Mutating an antibody Fv against human Cadherin-10

Target, a cadherin domain of human Cadherin-10: SRSSYLFEVHEDIEVGTIIGTVMARDPDSISSPIRFSLDRHTDLDRIFNIHSGNGSLYTSKPLDRELSQWHNLTVIAAEINNPKETTRVAVFVRILDVNDNAP

Starting Fv, with heavy (HC) and light (LC) chains each numbered sequentially: VH: QITLKESGPTLVKPTQTLTLTCTFSGFSFSTDKVAISWIRQPPGKALEWLALIHYSGETKNNPSLKSRLTVTKDTSKNQVVLTMTNMDPVDTATYYCARLDSLLYFDYWGQGTLVTVSS VL: DIQMTQSPSSLSTSVGDRVTITCRASQGISDNLAWYQQKPGKAPKLLIYEISTLQSGVASRFSGSGSGTDFTFTISSLQPEDVATYFCQQNHQLPDTFGQGTKLEIK

Predicted complex (target, then binder):
């Protein structure tokens, strides 16, 4: 697993679009599935959400680059059978202008 | 142990400004990525969310109360202050401060303080 | 604002009975739904968040379910200490809003 992720997404993507996937691995996870959640203090307006079962990050509201060009999110990965065992993963989302083509 | 406690006047006259202080312990804005909300409950009625202040200093206010609310924090004293202007008898309620967990649910609450607005 | 409507407003039943309280949101709120217990003269206590997840230290007789706009809170076997008012709450969009509460009493 990584300690941080960087995803880039255009401002005009459709709500619900998957931006990227966060992976969290527990070496003992043969019988200990992982539940993902988003630390909402890093997303007070609930612009993003994460699929609890697979770690896919997606948008819940339209993006607005004029309000923020970057979102610095924290994803929480917890063992379902041992909820005190959590990993916090930094996720940076860069919002690109519709006319801003990355090389 | 996490605790929160509201303090301030219990009786306010109409048109006066209410100032309430939430003093908390067991966590801090300097070490924890948390937020504090103010919530009120008129006698026998539903809870009403008023405002929050984030560890970063960002605030959000209930738009139904317009610009009547100001929330500030003092990180070194573990305090959050609510200021509410132009009080009216309809503002009579128990006022709570509460901590927001990582999913923005209120996991710890103060005991509340009843504020009565009357002549 | 998202309005939360609870039913019933009050309920009187016996120890050991199954209790069901419903909550309806005026629009879809995804999984952004919690249930709180408030005993007389006390602050609310978080019981359930994200529709069905029990807060640490909460008894397993409490449960939650639902989706979209319709949500249900259940006590599988009522205990004397469960006398309280129960509230649902959405935090899908600000301002956070609460149901008007269901007052639960024992006969």
């Amino acid at each position: 697993s990584r300690s941080s992720y960087l995803f880039e997404v255009h401002e005009d993507i459709e709500v619900g679009t998957i931006i990227g996937t966060v992976m969290a691995r527990d070496p003992d996870s043969i019988s200990s599935p992982i539940r993902f959640s988003l630390d909402r203090h890093t997303d007070l307006d609930r612009i993003f959400n994460i699929h609890s079962g697979n770690g896919s990050l997606y948008t819940s509201k339209p993006l607005d680059r004029e309000l923020s060009q970057w979102h610095n999110l924290t994803v929480i990965a917890a063992e379902i059978n041992n909820p005190k065992e959590t990993t916090r993963v930094a996720v940076f989302v860069r919002i690109l202008d519709v006319n801003d083509n990355a090389p | 142990q996490i605790t929160l406690k509201e303090s301030g006047p219990t009786l306010v006259k109409p048109t006066q400004t209410l100032t309430l202080t939430c003093t908390f312990s067991g966590f801090s804005f300097s070490t924890d990525k948390v937020a504090i909300s103010w919530i009120r409950q008129p006698p026998g009625k539903a809870l009403e969310w008023l405002a929050l202040i984030h560890y970063s200093g960002e605030t959000k206010n209930n738009p139904s109360l317009k610009s009547r609310l100001t929330v500030t924090k003092d990180t070194s004293k573990n305090q959050v202050v609510l200021t509410m202007t132009n009080m009216d008898p309809v503002d009579t309620a128990t006022y709570y401060c509460a901590r927001l967990d990582s999913l923005l649910y209120f996991d710890y609450w103060g005991q509340g303080t009843l504020v009565t607005v009357s002549s | 604002d998202i309005q939360m409507t609870q039913s019933p407003s009050s309920l009187s039943t016996s120890v050991g009975d199954r209790v069901t309280i419903t909550c309806r949101a005026s629009q879809g709120i995804s999984d952004n739904l919690a249930w709180y217990q408030q005993k007389p003269g006390k602050a609310p206590k978080l019981l359930i968040y994200e529709i069905s997840t029990l807060q640490s230290g909460v008894a397993s007789r409490f449960s939650g379910s639902g989706s979209g706009t319709d949500f249900t809170f259940t006590i599988s076997s009522l205990q004397p200490e469960d006398v309280a008012t129960y509230f649902c709450q959405q935090n899908h969009q600000l301002p956070d809003t609460f149901g008007q509460g269901t007052k639960l009493e024992i006969k």

The structures and binding effects given here, however plausible, are predictions rather than measurements.

Mutant 1. LC H92F replaces a CDR-L3 histidine that only grazes target R46. I'd call it a predicted winner for binding, and it becomes the reference. The phenylalanine rests against target S60, while HC L104 loses contact with target H41. A less polar ring probably fits this surface better.

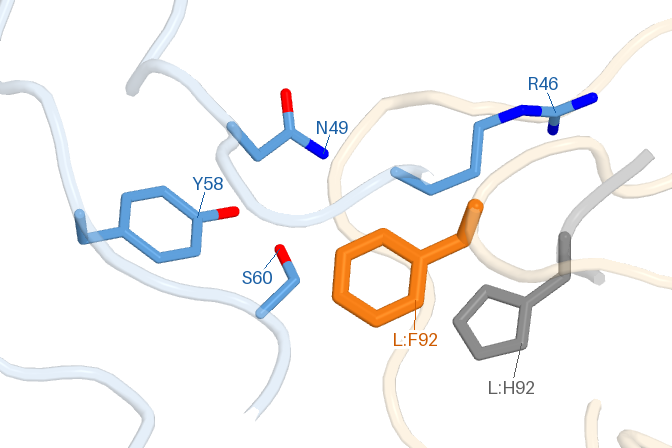
LC H92F near target R46, N49, Y58 and S60, with the old side chain gray, the new one orange and target residues blue. Throughout, dashed lines are the polar contacts of just the one model drawn; the text counts only contacts that most of the models share.

Mutant 2. Here LC S30V is examined, at a CDR-L1 serine that hydrogen-bonds to target Y58. Predicted binding is diminished, and the reference stays. No reliable pose emerges. Valine lacks the hydroxyl and adds a branch near the backbone, and either could be the cost.

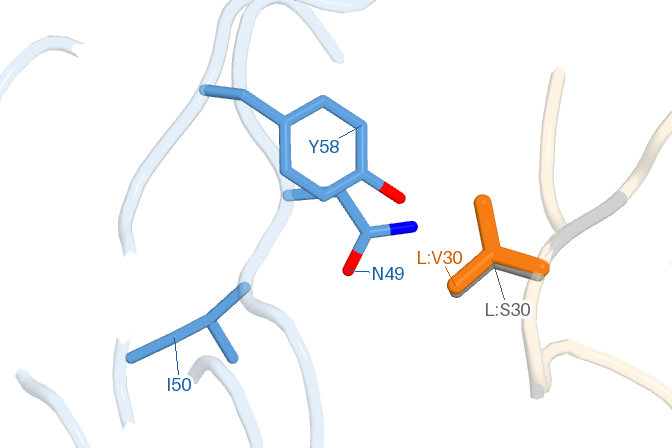
LC S30V laid onto the reference pose, beside target N49, I50 and Y58.

Mutant 3. HC K60V/L104Q changes a CDR-H2 lysine that touches target L44 and forms a salt bridge with D45, and a CDR-H3 leucine lying against target R40 and R46. Checked in silico, the pair looks like a major downgrade and is dropped. The complex cannot be modelled with confidence. Losing the salt bridge is a plausible cause, but the two mutations are not separated.

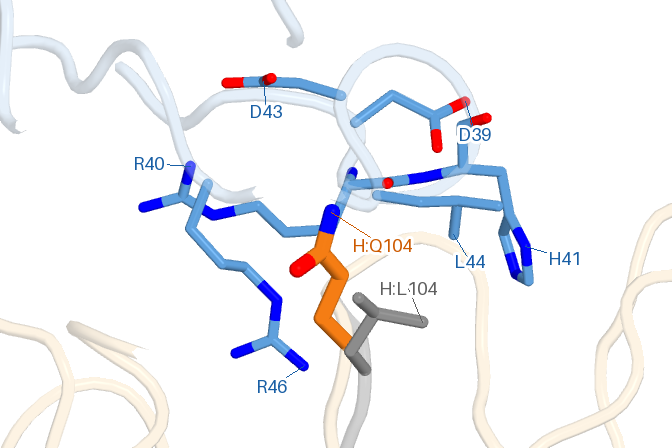
HC L104Q laid onto the reference pose, near target R40, H41, L44 and R46.

Mutant 4. HC D101R/LC L94R alters a CDR-H3 aspartate whose backbone hydrogen-bonds to target H41, and a CDR-L3 leucine resting on target R46. The model output is severely impaired binding, so the reference holds. There is no trustworthy pose to inspect. Two added arginines may be repelled by a surface that already carries target R40 and R46.

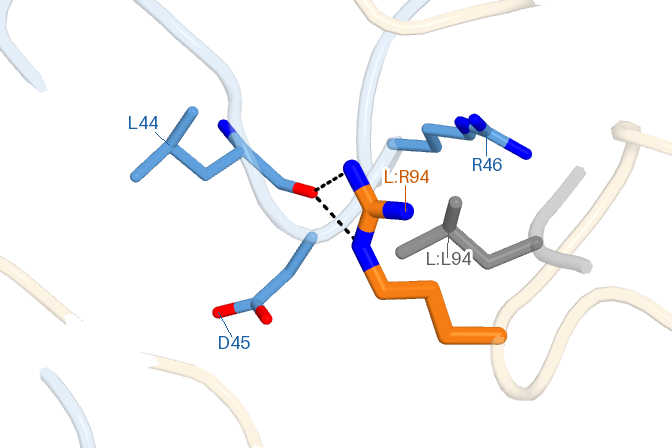
LC L94R with target L44, D45 and R46.

Mutant 5. HC K60S/LC D31H removes the lysine that meets target L44 and D45, along with a CDR-L1 aspartate that pairs with target R35 and hydrogen-bonds to S52. Modelling suggests that it greatly loosens binding versus the reference, and it is discarded. Its placement on the target is uncertain. Each mutation removes one partner of a salt bridge, so either could be responsible.

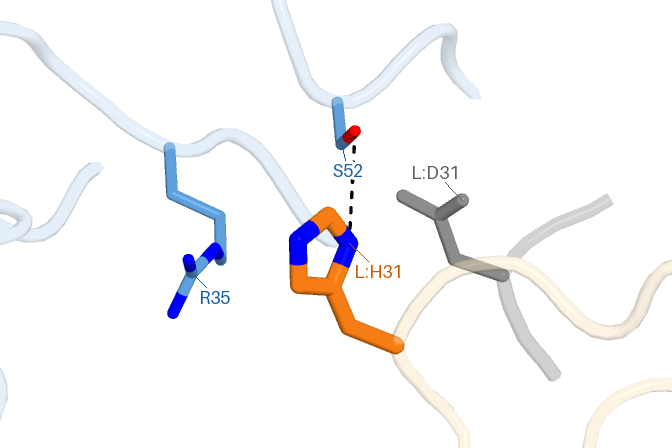
LC D31H with target R35 and S52.

Mutant 6. LC Q93R changes a CDR-L3 glutamine in faint contact with target R46 and S60. It is predicted to bind on par with the reference and is not kept. The arginine hydrogen-bonds to the backbone of target S60. That gain may be offset by the cost of ordering and desolvating a long, charged side chain.

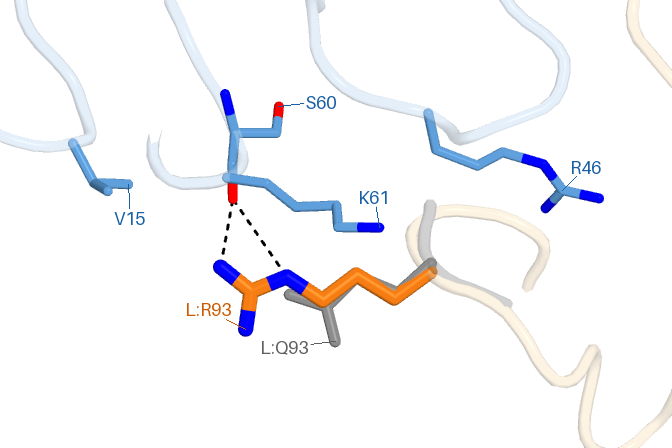
LC Q93R with target V15, R46, S60 and K61.

Mutant 7. LC S30W/S52E replaces the serine bonded to target Y58 and a CDR-L2 serine that just reaches target R35. I'd call the pair a loser for predicted binding, and the reference stands. LC W30 lies against target Y58 and LC E52 forms a salt bridge with target R35. However, LC D31 loses its own bridge to that arginine, and LC N32 loses its hydrogen bond to target N49. The new contacts seem not to repay those lost.

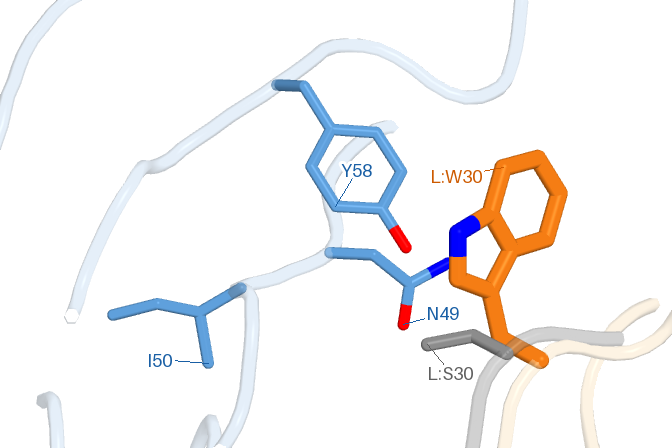
LC S30W with target N49, I50 and Y58.

Mutant 8. Here HC K60A/LC D31M is examined, replacing the lysine paired with target D45 and the aspartate that engages target R35 and S52. Computed binding is sharply diminished, and neither mutation is kept. No dependable pose results. All three mutants lacking HC K60 fare badly, which points to its salt bridge, although each carries a second mutation.

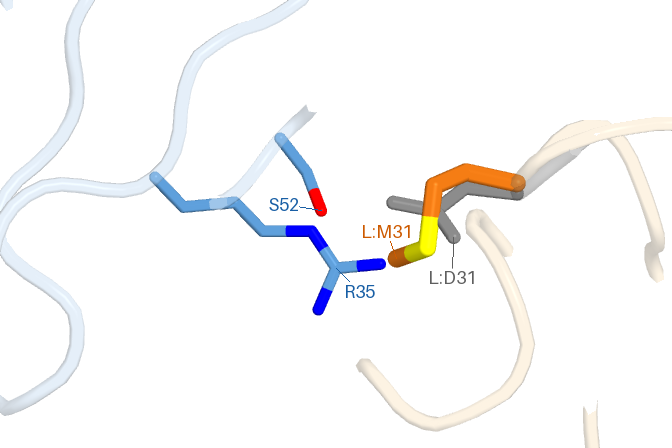
LC D31M laid onto the reference pose, beside target R35 and S52.

Mutant 9. LC S30T/E50D changes the serine bonded to target Y58 and a CDR-L2 glutamate whose backbone hydrogen-bonds to target R35. In silico it looks like a downgrade, so the reference remains. The binding geometry is unresolved. Threonine keeps a hydroxyl but branches like valine, hinting that LC position 30 prefers a small residue, though the shorter acid could also contribute.

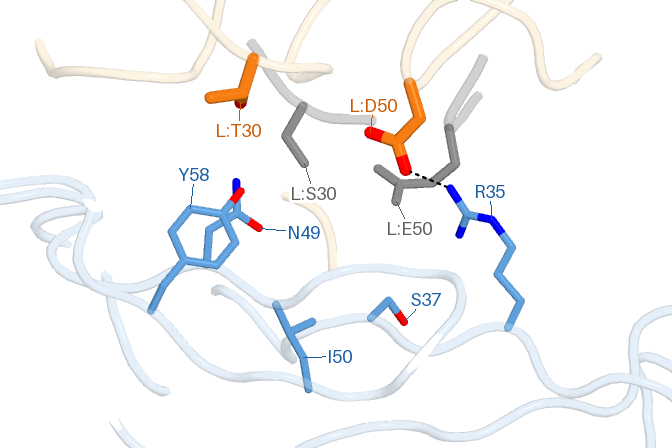
LC S30T/E50D with target R35, S37, N49, I50 and Y58.

Mutant 10. LC E50Y changes only that glutamate, with its backbone bond to target R35. The model returns essentially unaltered binding, and the glutamate stays. The tyrosine lies against target R35 and S37, and HC Y55 gains contact with target H41. Aromatic packing here seems to be worth about as much as the polar interaction it replaces.

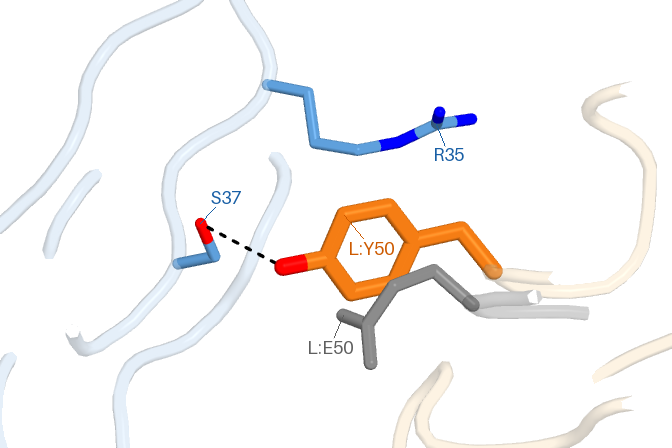
LC E50Y with target R35 and S37.

Mutant 11. HC L104D puts an acid in place of the leucine lying against target R40 and R46. The modelled complex suggests that it tightens binding, and it becomes the reference. The aspartate still touches target R40 and adds a salt bridge with R46, while LC E50 gains a hydrogen bond to target S37. A negative charge probably complements the two arginines better than a hydrocarbon does.

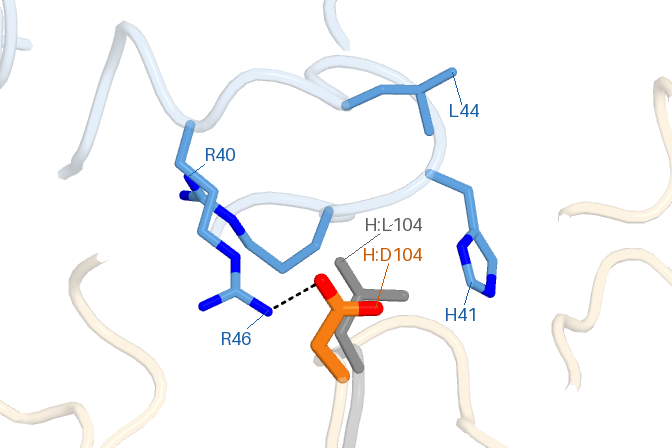
HC L104D with target R40, H41, L44 and R46.

Mutant 12. HC Y55T shrinks a CDR-H2 tyrosine that brushes target H41. Expected binding is level with the reference, so the tyrosine is retained. Threonine makes no lasting contact with the target. In this pose the ring apparently contributes little that can be lost.

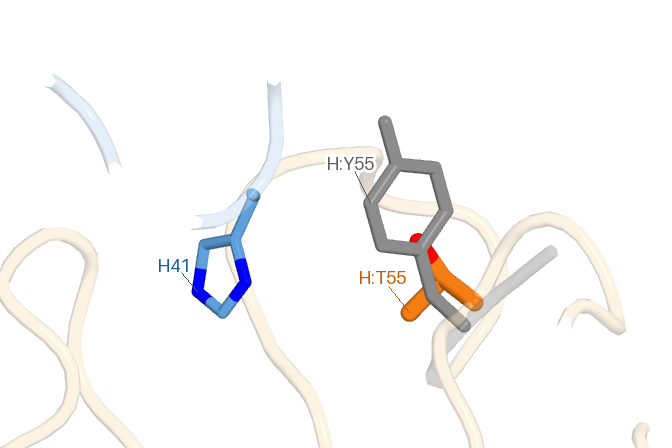
HC Y55T with target H41.

Mutant 13. LC F92R replaces the phenylalanine, which in the current reference sits only lightly against target R46, N49, Y58 and S60. I'd call it a heavy loser in the prediction, and the phenylalanine stays. No convincing pose is found. Such light contacts do not explain so large a drop, but a positive charge near target R46 may be unfavorable.

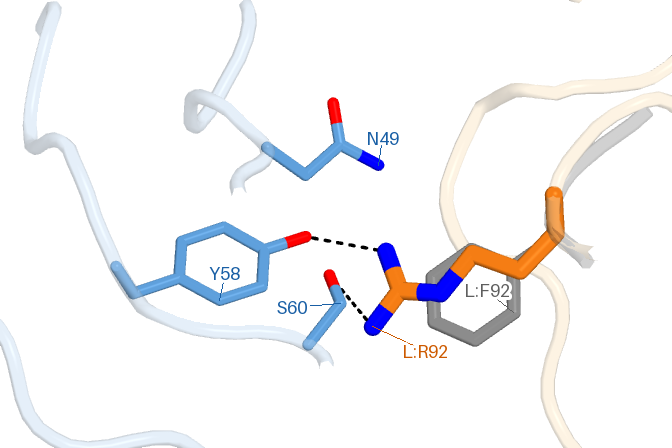
LC F92R with target N49, Y58 and S60.

Mutant 14. Here HC D104E/LC D96Q is examined. Both aspartates, in CDR-H3 and CDR-L3, form salt bridges with target R46, and the first also touches target R40. Predicted binding is greatly diminished, and the pair is dropped. HC E104 keeps both contacts, but LC Q96 hardly reaches target R46, and LC N32 loses its bond to target N49. The missing LC charge is the likelier cause, though the longer HC side chain may also disturb the fit.

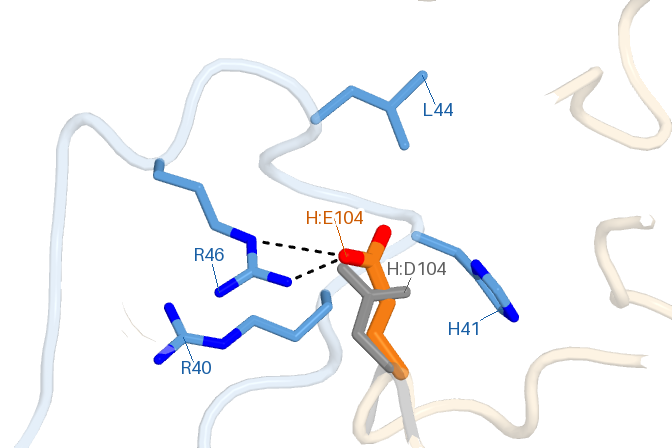
HC D104E with target R40, H41, L44 and R46.

Mutant 15. HC E58K reverses the charge of a CDR-H2 glutamate that rests on target L44, close to the likewise negative target D45. Checked in silico, it looks like a wash and is not adopted. The lysine still touches target L44. Removing the like-charge pairing brings no evident gain, so that repulsion is probably minor.

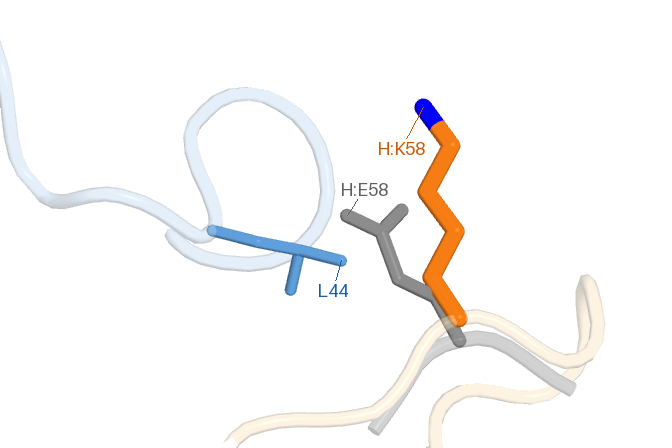
HC E58K with target L44.

Mutant 16. HC L103T changes a CDR-H3 leucine in marginal contact with target S37, L38, R40 and I76. The model output is improved binding, making this the reference. The threonine lies against target R35 and hydrogen-bonds to it, and the pose shifts. HC H54 moves from target H41 to R40, HC Y55 bonds to target D39, and HC D101 loses its backbone bond to target H41. HC E58 is no longer close to target D45, while HC K33 approaches the like-charged target R88. A small hydroxyl side chain plausibly suits this polar strand, though the gain may come from the wider rearrangement.

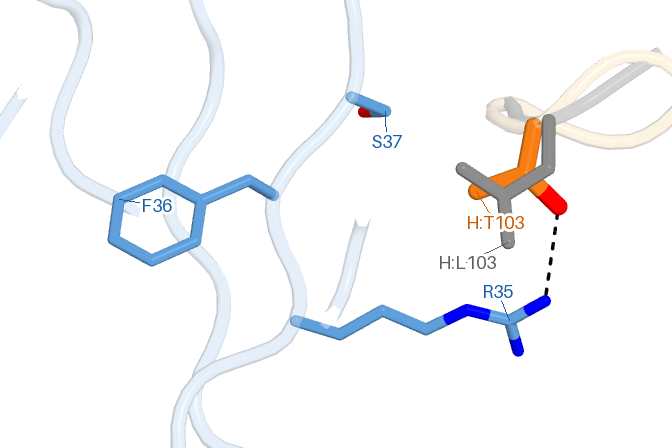
HC L103T with target R35, F36 and S37, the old binder laid onto the new pose.

Mutant 17. HC E58D/LC D31Y shortens the glutamate resting on target L44 and replaces an aspartate that now hydrogen-bonds to target H51. The modelled complex suggests tighter binding, and both mutations enter the reference. HC D58 keeps the contact with target L44 and hydrogen-bonds to H41, while LC Y31 lies against target H51 and Y58. LC N32 gains a bond to target N49, and LC E50 settles against target S52, bonding to its backbone. Both the aromatic packing and the new hydrogen bonds could help, and neither mutation can be credited alone.

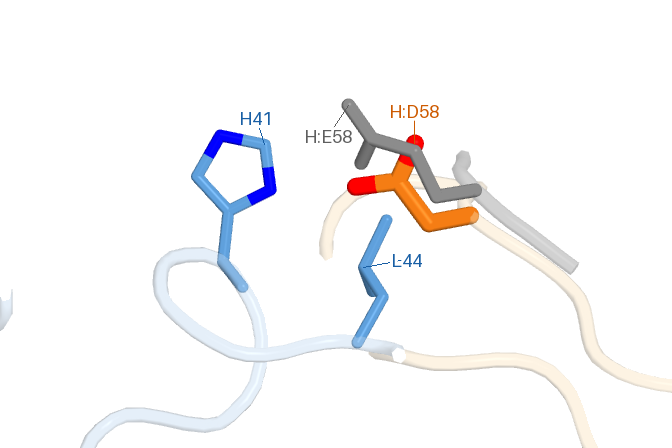
HC E58D with target H41 and L44.

Mutant 18. HC D104L restores the starting leucine where aspartate now touches target R40 and R46, with its salt bridge going to R40. It is predicted to be a far poorer binder than the reference and is rejected. The leucine lies against target R40 and H41 with no charge to offer, and LC N32 and the LC F92 backbone both lose hydrogen bonds to target N49. Together with mutant 11, this suggests that the acid helps seat the wider interface.

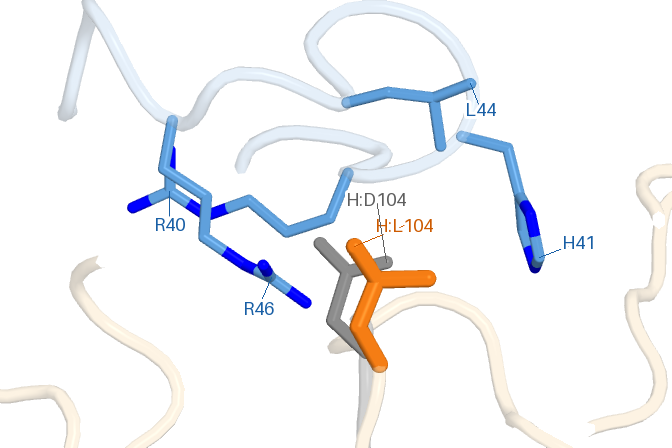
HC D104L with target R40, H41, L44 and R46, the old binder laid onto the new pose.

The best design overall is mutant 17, carrying HC E58D/L103T/L104D and LC D31Y/H92F. It is predicted to bind far better than the start, and its interface is modelled with confidence.

Final Fv: VH: QITLKESGPTLVKPTQTLTLTCTFSGFSFSTDKVAISWIRQPPGKALEWLALIHYSGDTKNNPSLKSRLTVTKDTSKNQVVLTMTNMDPVDTATYYCARLDSTDYFDYWGQGTLVTVSS VL: DIQMTQSPSSLSTSVGDRVTITCRASQGISYNLAWYQQKPGKAPKLLIYEISTLQSGVASRFSGSGSGTDFTFTISSLQPEDVATYFCQQNFQLPDTFGQGTKLEIK

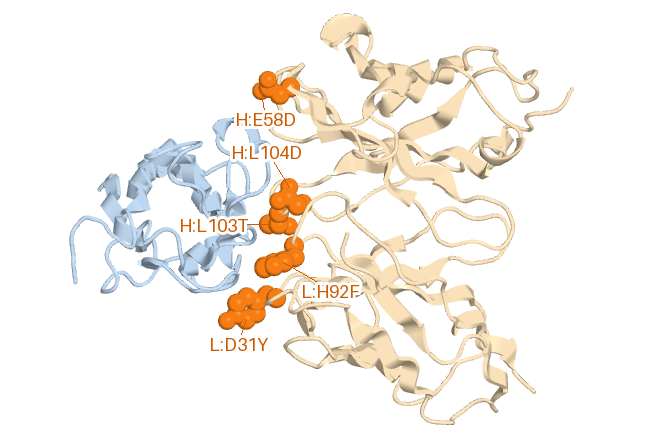
The whole final complex, with the target pale blue, the binder pale orange and the side chains that differ from the start as orange spheres.

Against this target, the predictions favor complementary charges around target R40, D45 and R46. The best-supported choice is aspartate at HC 104, beside the two arginines. LC D96 pairing with target R46 and HC K60 pairing with target D45 also appear important, though that evidence comes from double mutants.

On the neighboring surface, they favor phenylalanine at LC 92, against target V15, Y58 and S60, and a small serine at LC 30, beside target Y58. Threonine is preferred to leucine at HC 103, where it bonds to target R35. Tyrosine at LC 31, against target H51 and Y58, is favored jointly with aspartate at HC 58, which bonds to target H41. The bond from LC N32 to target N49 seems worth preserving, since several poorer mutants lose it.

The predictions argue against arginine at LC 92, paired arginines at HC 101 and LC 94, branched or bulky residues at LC 30, and neutral replacements at HC 60, HC 104 or LC 96. An added contact alone, as with LC Q93R or LC E50Y, need not improve predicted binding.